# Side chain by side chain: a nanobody against a DUF6968 protein

The target is a DUF6968 domain-containing protein from Rhodobacterales.

Target sequence: MGEPFVVRVYQIDGQDVECRFFQPKKDRGDYLCRYEIDLQGKPRIFHGYGVDQVQALLLAMQNAHVDLLVLRDRSRRRVEWFGDENLGLPIADGIQDLAPKNSY

Starting nanobody, numbered sequentially rather than by an antibody scheme: QVKLQESGGGLVQPGESLTLSCAVSVRYFSNRILGWYRQAPGKQREMVASIRGFRTTDYLDSVKGRFTVSRDNTKNTVKLQMNSLKPEDTAIYYCNAYFGGILDPENYWGQGTQVTVSS

Predicted starting complex, target first:
């Protein structure tokens, strides 16, 4: 496992949680961007896929955003970035209502 | 809420083709793993075809070259093109969506559609 490419720290119920994105790499017919979110003391490993490195990273970030919103909505967790509910990640047009203050 | 609805099954002769379609009812249709499984009477359910990302597909060896899985994110559908059908392809075909999110991974299944290839 290589080093993360970029990392963001969120606060989940007041505790710092790393969201780590790894360098996108060619993977069969697509590009794959691994990302990890530490939860309950263990990294949870996920992936985004794209037709090139940029799209793979963008979609991995979009997937991570959805994952964090699921924690907020389904597990009733407080999920914050710099003390705010804005999580600063890309979000799909069809679900912008779940993150109305989204900015970068 | 995720709902999966298959269509396109039926009775065909050997060598004929069918197209199965699965409508995926979810607010966003993203880079998750989508696929088709089948189960013949007395046998275990087996993966037939899957697609992840945009172009990464996997196939059961016995259908490779005959079946093609594809997805349409705009219409929230996944399709299975089945060519050169054989009697051994007779089974109930299930659409599957795997959402490996931050909570427990969840598999969602359709109700299944019967494909029968007569001899």
């Amino acid at each position: 496992m290589g080093e993360p490419f970029v990392v963001r720290v969120y606060q989940i119920d007041g505790q710092d949680v790393e969201c780590r994105f790894f360098q996108p790499k060619k993977d069969r017919g697509d590009y794959l961007c691994r990302y990890e979110i530490d939860l309950q003391g263990k990294p949870r490993i996920f992936h985004g896929y794209g037709v090139d490195q940029v799209q793979a990273l963008l979609l991995a970030m979009q997937n991570a955003h959805v994952d964090l919103l699921v924690l907020r909505d389904r597990s009733r967790r407080r999920v914050e970035w710099f003390g705010d509910e804005n999580l600063g990640l890309p979000i799909a047009d069809g679900i912008q209502d779940l993150a109305p203050k989204n900015s970068y | 809420q995720v709902k999966l609805q298959e269509s396109g099954g039926g009775l065909v002769q050997p060598g004929e083709s069918l197209t199965l379609s699965c409508a995926v009812s979810v607010r966003y249709f993203s880079n998750r793993i989508l696929g088709w499984y089948r189960q013949a009477p007395g046998k275990q359910r087996e993966m037939v075809a899957s697609i992840r990302g945009f172009r990464t597909t996997d196939y059961l060896d016995s259908v490779k070259g005959r079946f093609t899985v594809s997805r349409d994110n705009t219409k929230n559908t996944v399709k299975l093109q089945m060519n050169s059908l054989k009697p051994e392809d007779t089974a109930i075909y299930y659409c599957n969506a795997y959402f490996g999110g931050i909570l427990d991974p969840e598999n969602y299944w359709g109700q299944g559609t019967q494909v029968t290839v007569s001899s």

None of these binders has been made or tested; both the structures and the effects on binding are predictions.

## 1. G53→N

Binder G53, in CDR2, only grazes target D30 and Y49. With G53→N, predicted target engagement improves over the starting design.

Asparagine reaches target L59, while CDR1 gains contacts with target Q62, D93 and G94. Other contacts disappear, so the benefit may reflect a broader resettling. This design becomes the baseline, which only an improvement replaces.

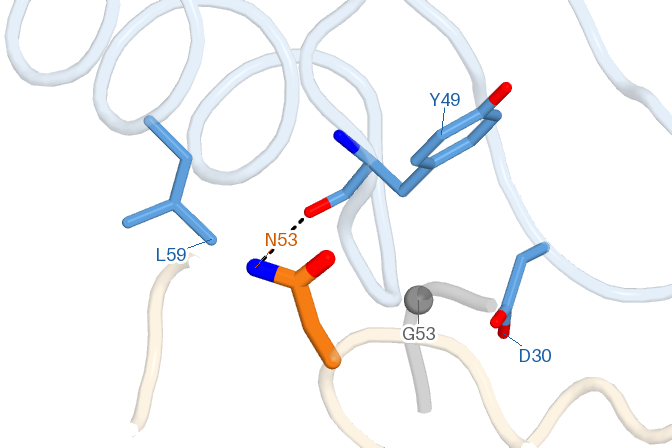
G53→N, with the old side chain in gray, the new one in orange, and target D30, Y49 and L59 in blue. Dashes in these pictures mark polar contacts in a single prediction; the text goes by what most predictions agree on, which may be fewer bonds.

## 2. N53→Y and I102→K

Binder N53 rests on target L59. In CDR3, I102 nestles among target I37, L39, R44, F46, D67 and L71. Introducing N53→Y and I102→K is predicted to lower binding sharply.

No reliable pose emerges. Burying lysine's charge in largely nonpolar surroundings is a plausible cause, though tyrosine may contribute.

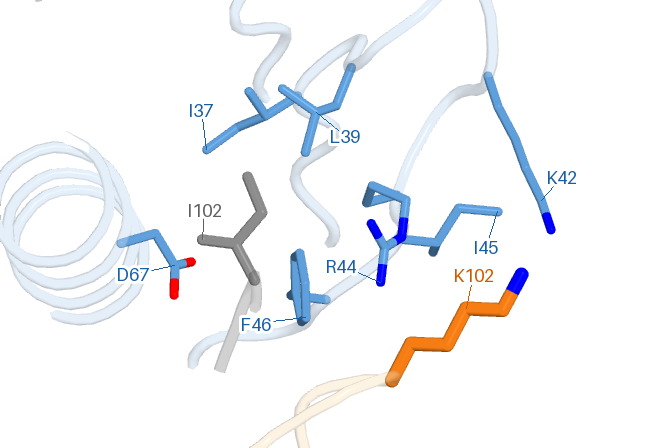
I102→K laid onto the earlier design's pose, near target I37, L39, F46 and D67.

## 3. N31→Y and I33→L

In CDR1, N31 hydrogen-bonds to target Q62 and N63, and I33 brushes target Y49. Engineered into the baseline, N31→Y and I33→L greatly loosen predicted binding.

The binder cannot be placed with confidence. A bulky ring may disrupt asparagine's hydrogen bonds, but the two substitutions cannot be judged separately.

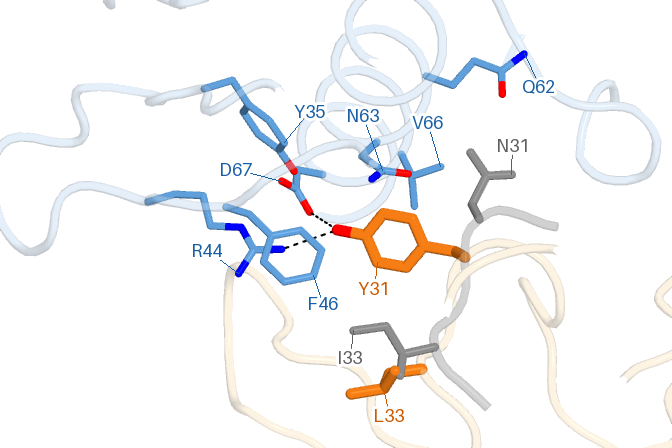
N31→Y and I33→L, with target F46, Q62, N63 and V66.

## 4. T56→N and F99→G

CDR2's T56 contacts and hydrogen-bonds to target R28 and D30; CDR3's F99 lies against target N63 and V66. With T56→N and F99→G, the modelled binder falls far short of the baseline.

Asparagine keeps both hydrogen bonds, but glycine makes no stable contact, and binder D58 loses its salt bridge to target R28. Removing the ring probably accounts for part of the loss.

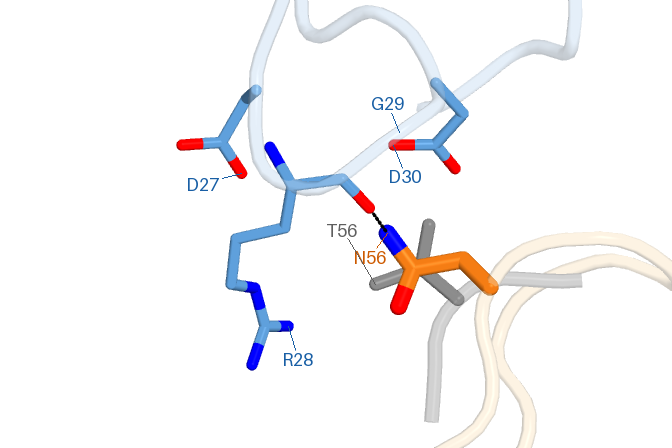
T56→N beside target D27, R28, G29 and D30.

## 5. N53→D and G100→R

Binder N53 touches target L59, while CDR3's G100 skims target F46. After N53→D and G100→R, the predicted hold is neither noticeably tighter nor looser.

Aspartate meets target D30, and arginine meets target F46 near target R44. Each sits close to a like charge, which may cancel any packing benefit. Neither is kept.

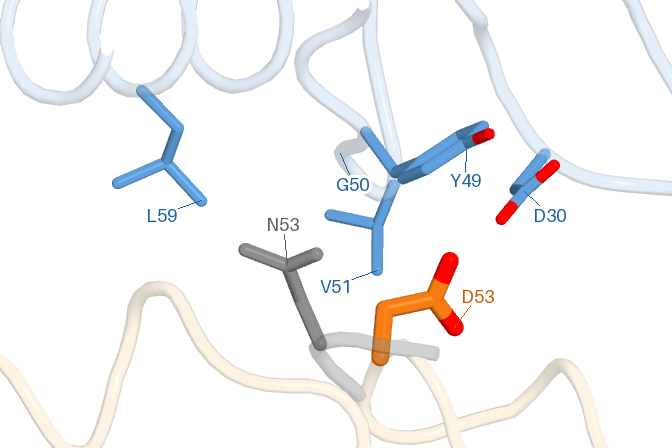
N53→D with target D30, V51 and L59.

## 6. F54→R and G101→R

CDR2's F54 leans on target V51, and CDR3's G101 lightly contacts target F46 and D67. Computationally, the binder carrying F54→R and G101→R binds less well than the baseline.

Binder R54 hardly reaches V51, while R101 touches target V70 close to target R74. Lost nonpolar packing and charge repulsion could both contribute.

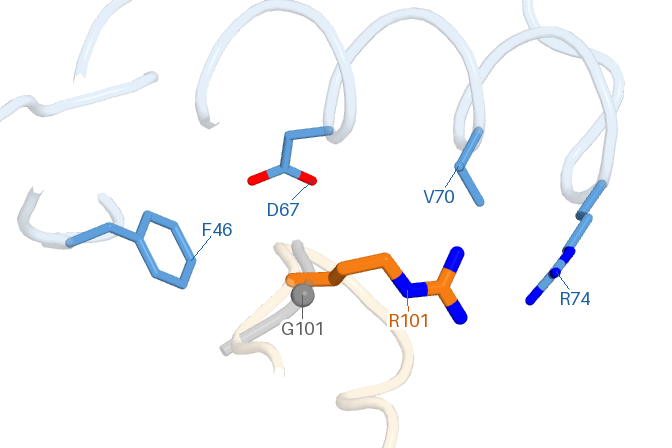
G101→R with target F46, D67, V70 and R74.

## 7. F99→H

Binder F99 covers N63 and V66 on a target helix. With F99→H alone, predicted engagement is greatly reduced.

Histidine hydrogen-bonds to target N63 and touches target F46 but leaves V66. Binder I102 also loses target I37 and L39. The smaller, more polar ring apparently unsettles CDR3 packing, at a cost the new hydrogen bond cannot repay.

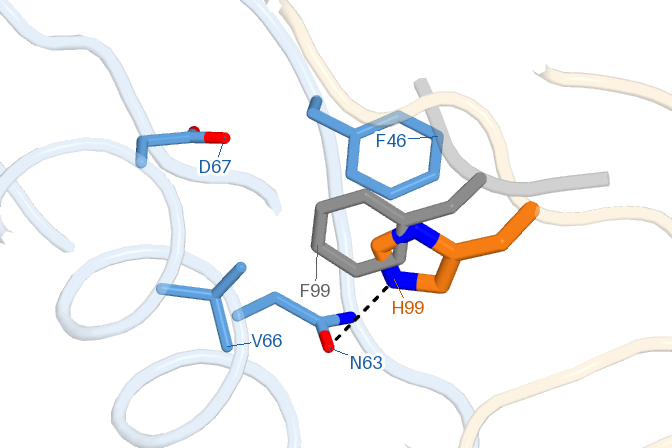
F99→H with target F46, N63, V66 and D67.

## 8. G100→D and L103→T

Binder G100 scarcely meets target F46, and L103, also in CDR3, sits on target V70 and L71. Introducing G100→D and L103→T is predicted to raise binding.

Aspartate now packs against F46, and threonine keeps both of leucine's partners, although binder N53 leaves target L59. Replacing glycine may add contact and stiffen the loop, but neither substitution is isolated. Both enter the baseline.

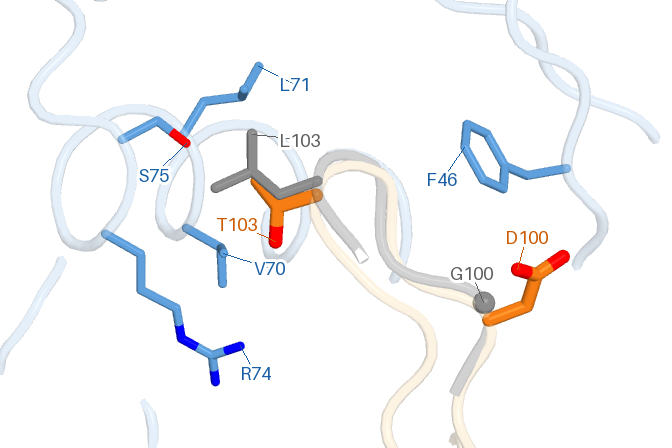
G100→D and L103→T with target F46, V70, L71 and R74.

## 9. F99→I

Binder F99 still rests on target N63 and V66. Engineered into the new baseline, F99→I loosens predicted binding.

Isoleucine only grazes N63 and loses V66. Being hydrophobic seems insufficient here; phenylalanine's reach and flat shape probably matter too.

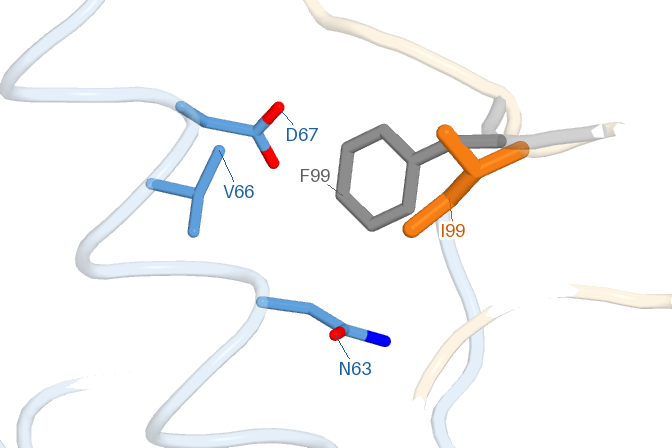
F99→I with target N63, V66 and D67.

## 10. N53→G and I102→V

Binder N53 now hydrogen-bonds to target D30 and touches target V51, while I102 fills the patch around target I37 and L39. With N53→G and I102→V, the modelled binder performs much like the baseline.

Valine loses I37 but keeps its backbone hydrogen bonds to target R44 and D67. Glycine makes little contact, while binder F54 gains a backbone hydrogen bond to D30. Gains and losses may balance, and the baseline stands.

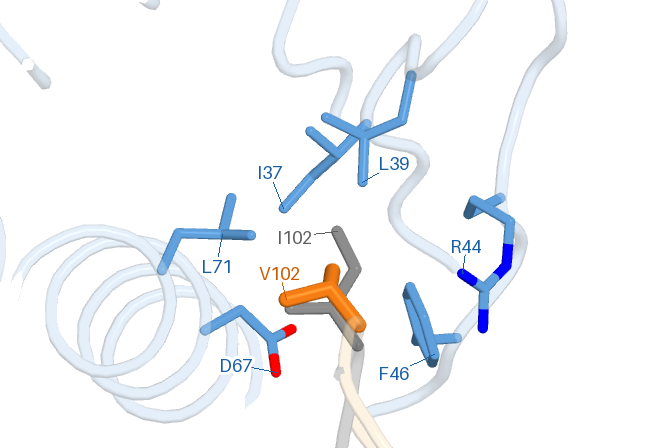
I102→V among target I37, L39, F46 and L71.

## 11. I33→M and F99→I

Binder I33 is in marginal contact with target Y49, and F99 lies on target N63 and V66. After I33→M and F99→I, the predicted hold is looser.

Methionine finds no lasting partner, and isoleucine again only brushes N63. As step 9 suggests, losing phenylalanine could be explanation enough.

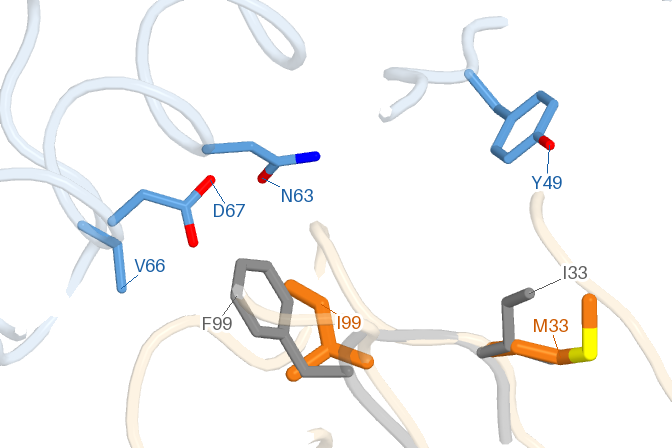
I33→M and F99→I with target Y49, N63 and V66.

## 12. N53→I and F99→N

Binder N53 engages target D30 and V51; F99 engages target N63 and V66. Computationally, the binder carrying N53→I and F99→N binds far less well than the baseline.

Isoleucine shifts to target Y49 and G50, asparagine makes no steady contact, and CDR1 loses contacts with target D93, G94 and I95. This fits a need for phenylalanine at 99, without clearing N53→I.

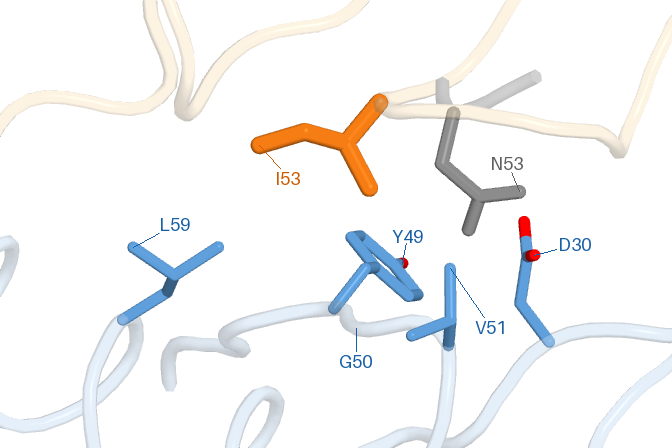
N53→I with target D30, Y49, G50 and V51.

## 13. R27→I and T103→L

CDR1's R27 touches target G94 and forms a salt bridge with target D97. Binder T103 sits on target V70 and L71. With R27→I and T103→L, predicted engagement is comparable to the baseline.

Isoleucine keeps G94 but forfeits the salt bridge, while leucine adds target R74. Extra packing, including some at binder F54, may compensate. Neither substitution is kept.

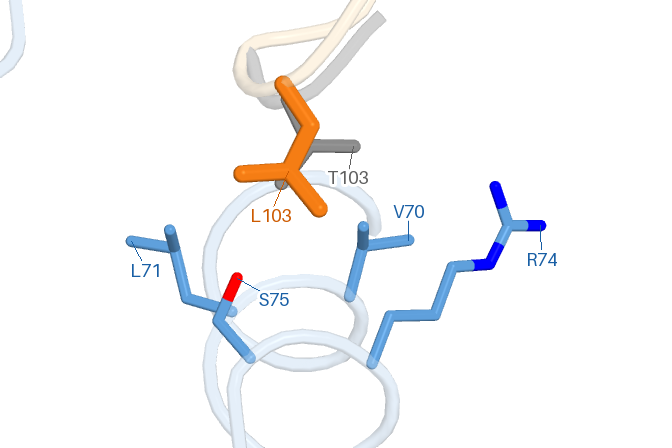
T103→L with target V70, L71, R74 and S75.

## 14. Y28→L

CDR1's Y28 spans target V66 and I95, and its backbone hydrogen-bonds to that of target D93. Introducing Y28→L is expected to lower binding.

Leucine retains V66 and the backbone bond but loses I95. The longer aromatic side chain probably bridges the target's helix and loop better.

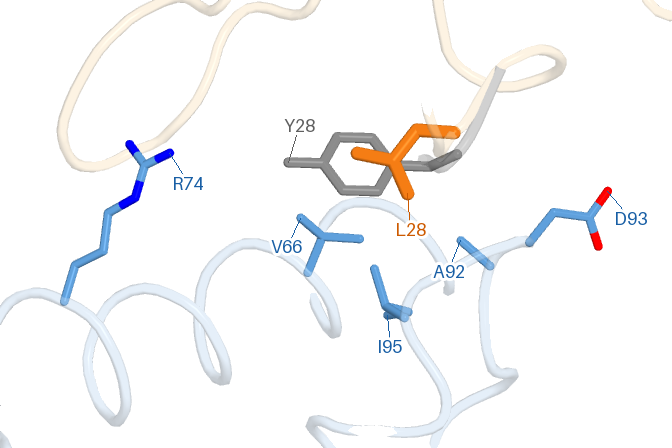
Y28→L with target V66, A92, D93 and I95.

## 15. R52→F and N53→G

CDR2's R52 forms salt bridges with target D27 and D30 and lies on target Y49; binder N53 contacts target D30 and V51. Engineered into the baseline, R52→F and N53→G roughly preserve predicted binding.

Phenylalanine keeps only Y49, and glycine makes little contact. Relief of repulsion from target R28, plus a backbone hydrogen bond from binder F54 to D30, may offset the lost salt bridges. The baseline is unchanged.

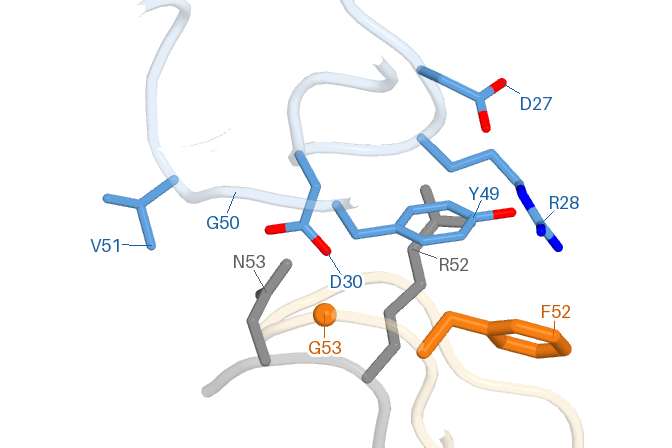
R52→F and N53→G with target D27, R28, D30 and Y49.

## 16. I102→V

Binder I102 packs among target I37, L39, R44, F46, D67 and L71. Assessed with I102→V alone, the modelled binder underperforms the baseline.

Valine keeps the backbone hydrogen bonds but loses packing against I37, R44 and L71, probably because it is shorter. This suggests that N53→G masks valine's cost in step 10.

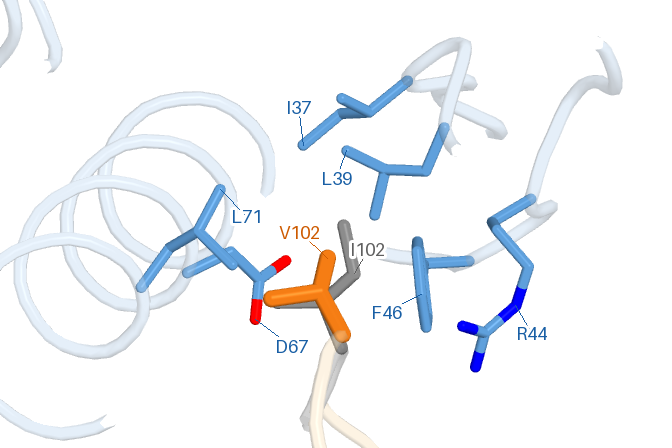
I102→V among target I37, L39, R44 and L71.

## 17. F54→I and D100→T

Binder F54 touches target V51, and D100 touches target F46. After F54→I and D100→T, the predicted hold is about the same.

Both new residues keep those partners, suggesting that neither the ring at 54 nor the charge at 100 is essential in this background. The pair is not carried forward.

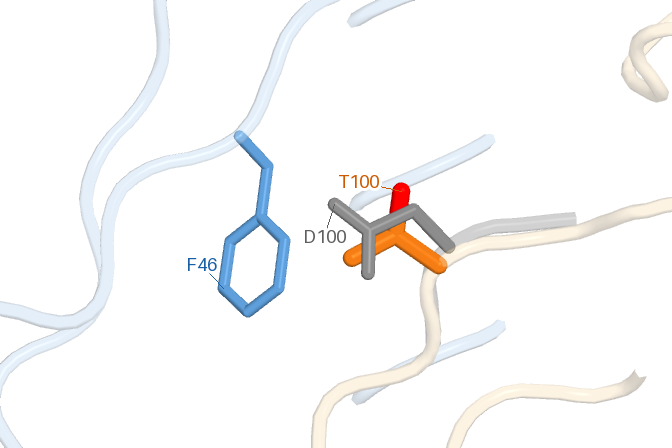
D100→T beside target F46.

## 18. S30→R and N53→G

CDR1's S30 just reaches target L59, while binder N53 contacts target D30 and V51. Computationally, the binder carrying S30→R and N53→G binds better than the baseline.

Arginine packs against L59, presumably through its nonpolar stem. Glycine makes little contact and binder R52 loses its salt bridge to target D30, but binder F54 gains a backbone hydrogen bond to that residue. That bond accompanies every return to glycine, so both substitutions may contribute. Both are kept.

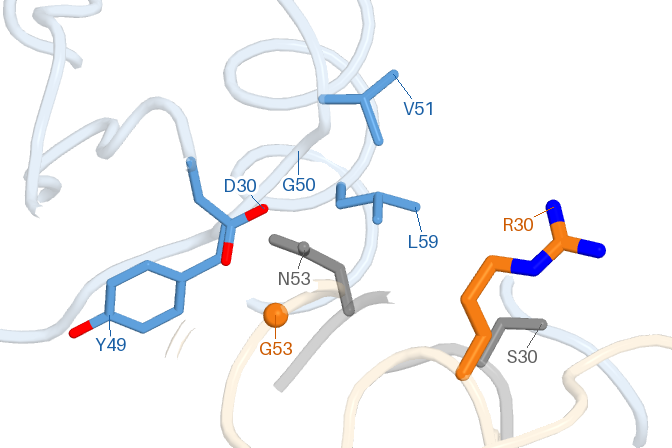
S30→R and N53→G with target D30, Y49, V51 and L59.

## 19. T56→I

Binder T56 rests on target R28 and hydrogen-bonds to target D30 through both backbone and side chain. With T56→I, predicted engagement is reduced.

Isoleucine contacts target D27, D30 and Y49 but makes neither hydrogen bond, and binder R52 loses its salt bridge to D27. This acidic edge probably prefers a hydrogen-bond donor.

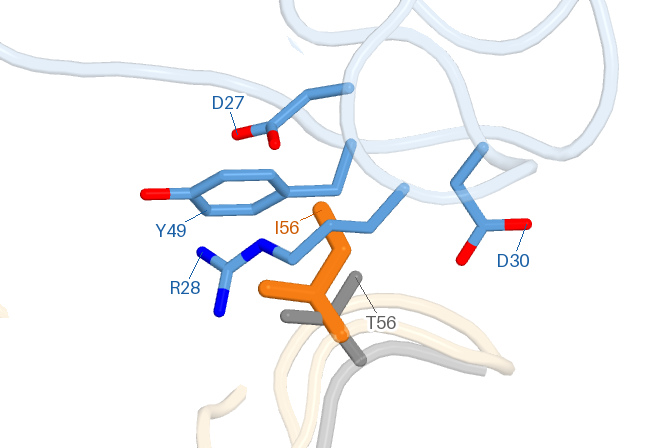
T56→I with target D27, R28, D30 and Y49.

## The resulting design

The best design is that of step 18: QVKLQESGGGLVQPGESLTLSCAVSVRYFRNRILGWYRQAPGKQREMVASIRGFRTTDYLDSVKGRFTVSRDNTKNTVKLQMNSLKPEDTAIYYCNAYFDGITDPENYWGQGTQVTVSS

It carries S30→R, G100→D and L103→T, with position 53 back to glycine. Its interface is modelled with confidence, and it is predicted to bind far better than the starting nanobody.

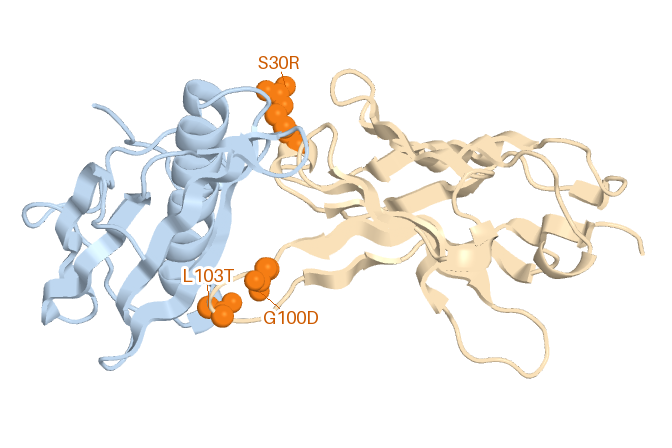
The whole final complex, with the target in pale blue, the binder in pale orange, and side chains that differ from the start as orange spheres.

## What this target wants from a binder

The predictions favor closely fitted nonpolar packing from CDR3: phenylalanine at 99 against target N63 and V66, and isoleucine at 102 among target I37, L39, F46 and L71. Nearby, they favor aspartate at 100 together with threonine at 103, though both positions appear tolerant.

In CDR1, they favor tyrosine at 28, bridging target V66 and I95. Arginine at 30 against target L59, and asparagine at 31 bonding to target Q62 and N63, are supported only by paired substitutions. In CDR2, they favor a small hydrogen-bond donor at 56 for target D30, while the preference at 53 seems to depend on context. The salt bridges from binder R27 and R52 appear expendable when other changes accompany their loss.

The predictions argue against smaller or more polar residues at 99, shorter side chains at 28 or 102, and a nonpolar one at 56. Less certainly, they discourage bulk at 31 and positive charge at 54, 101 or 102.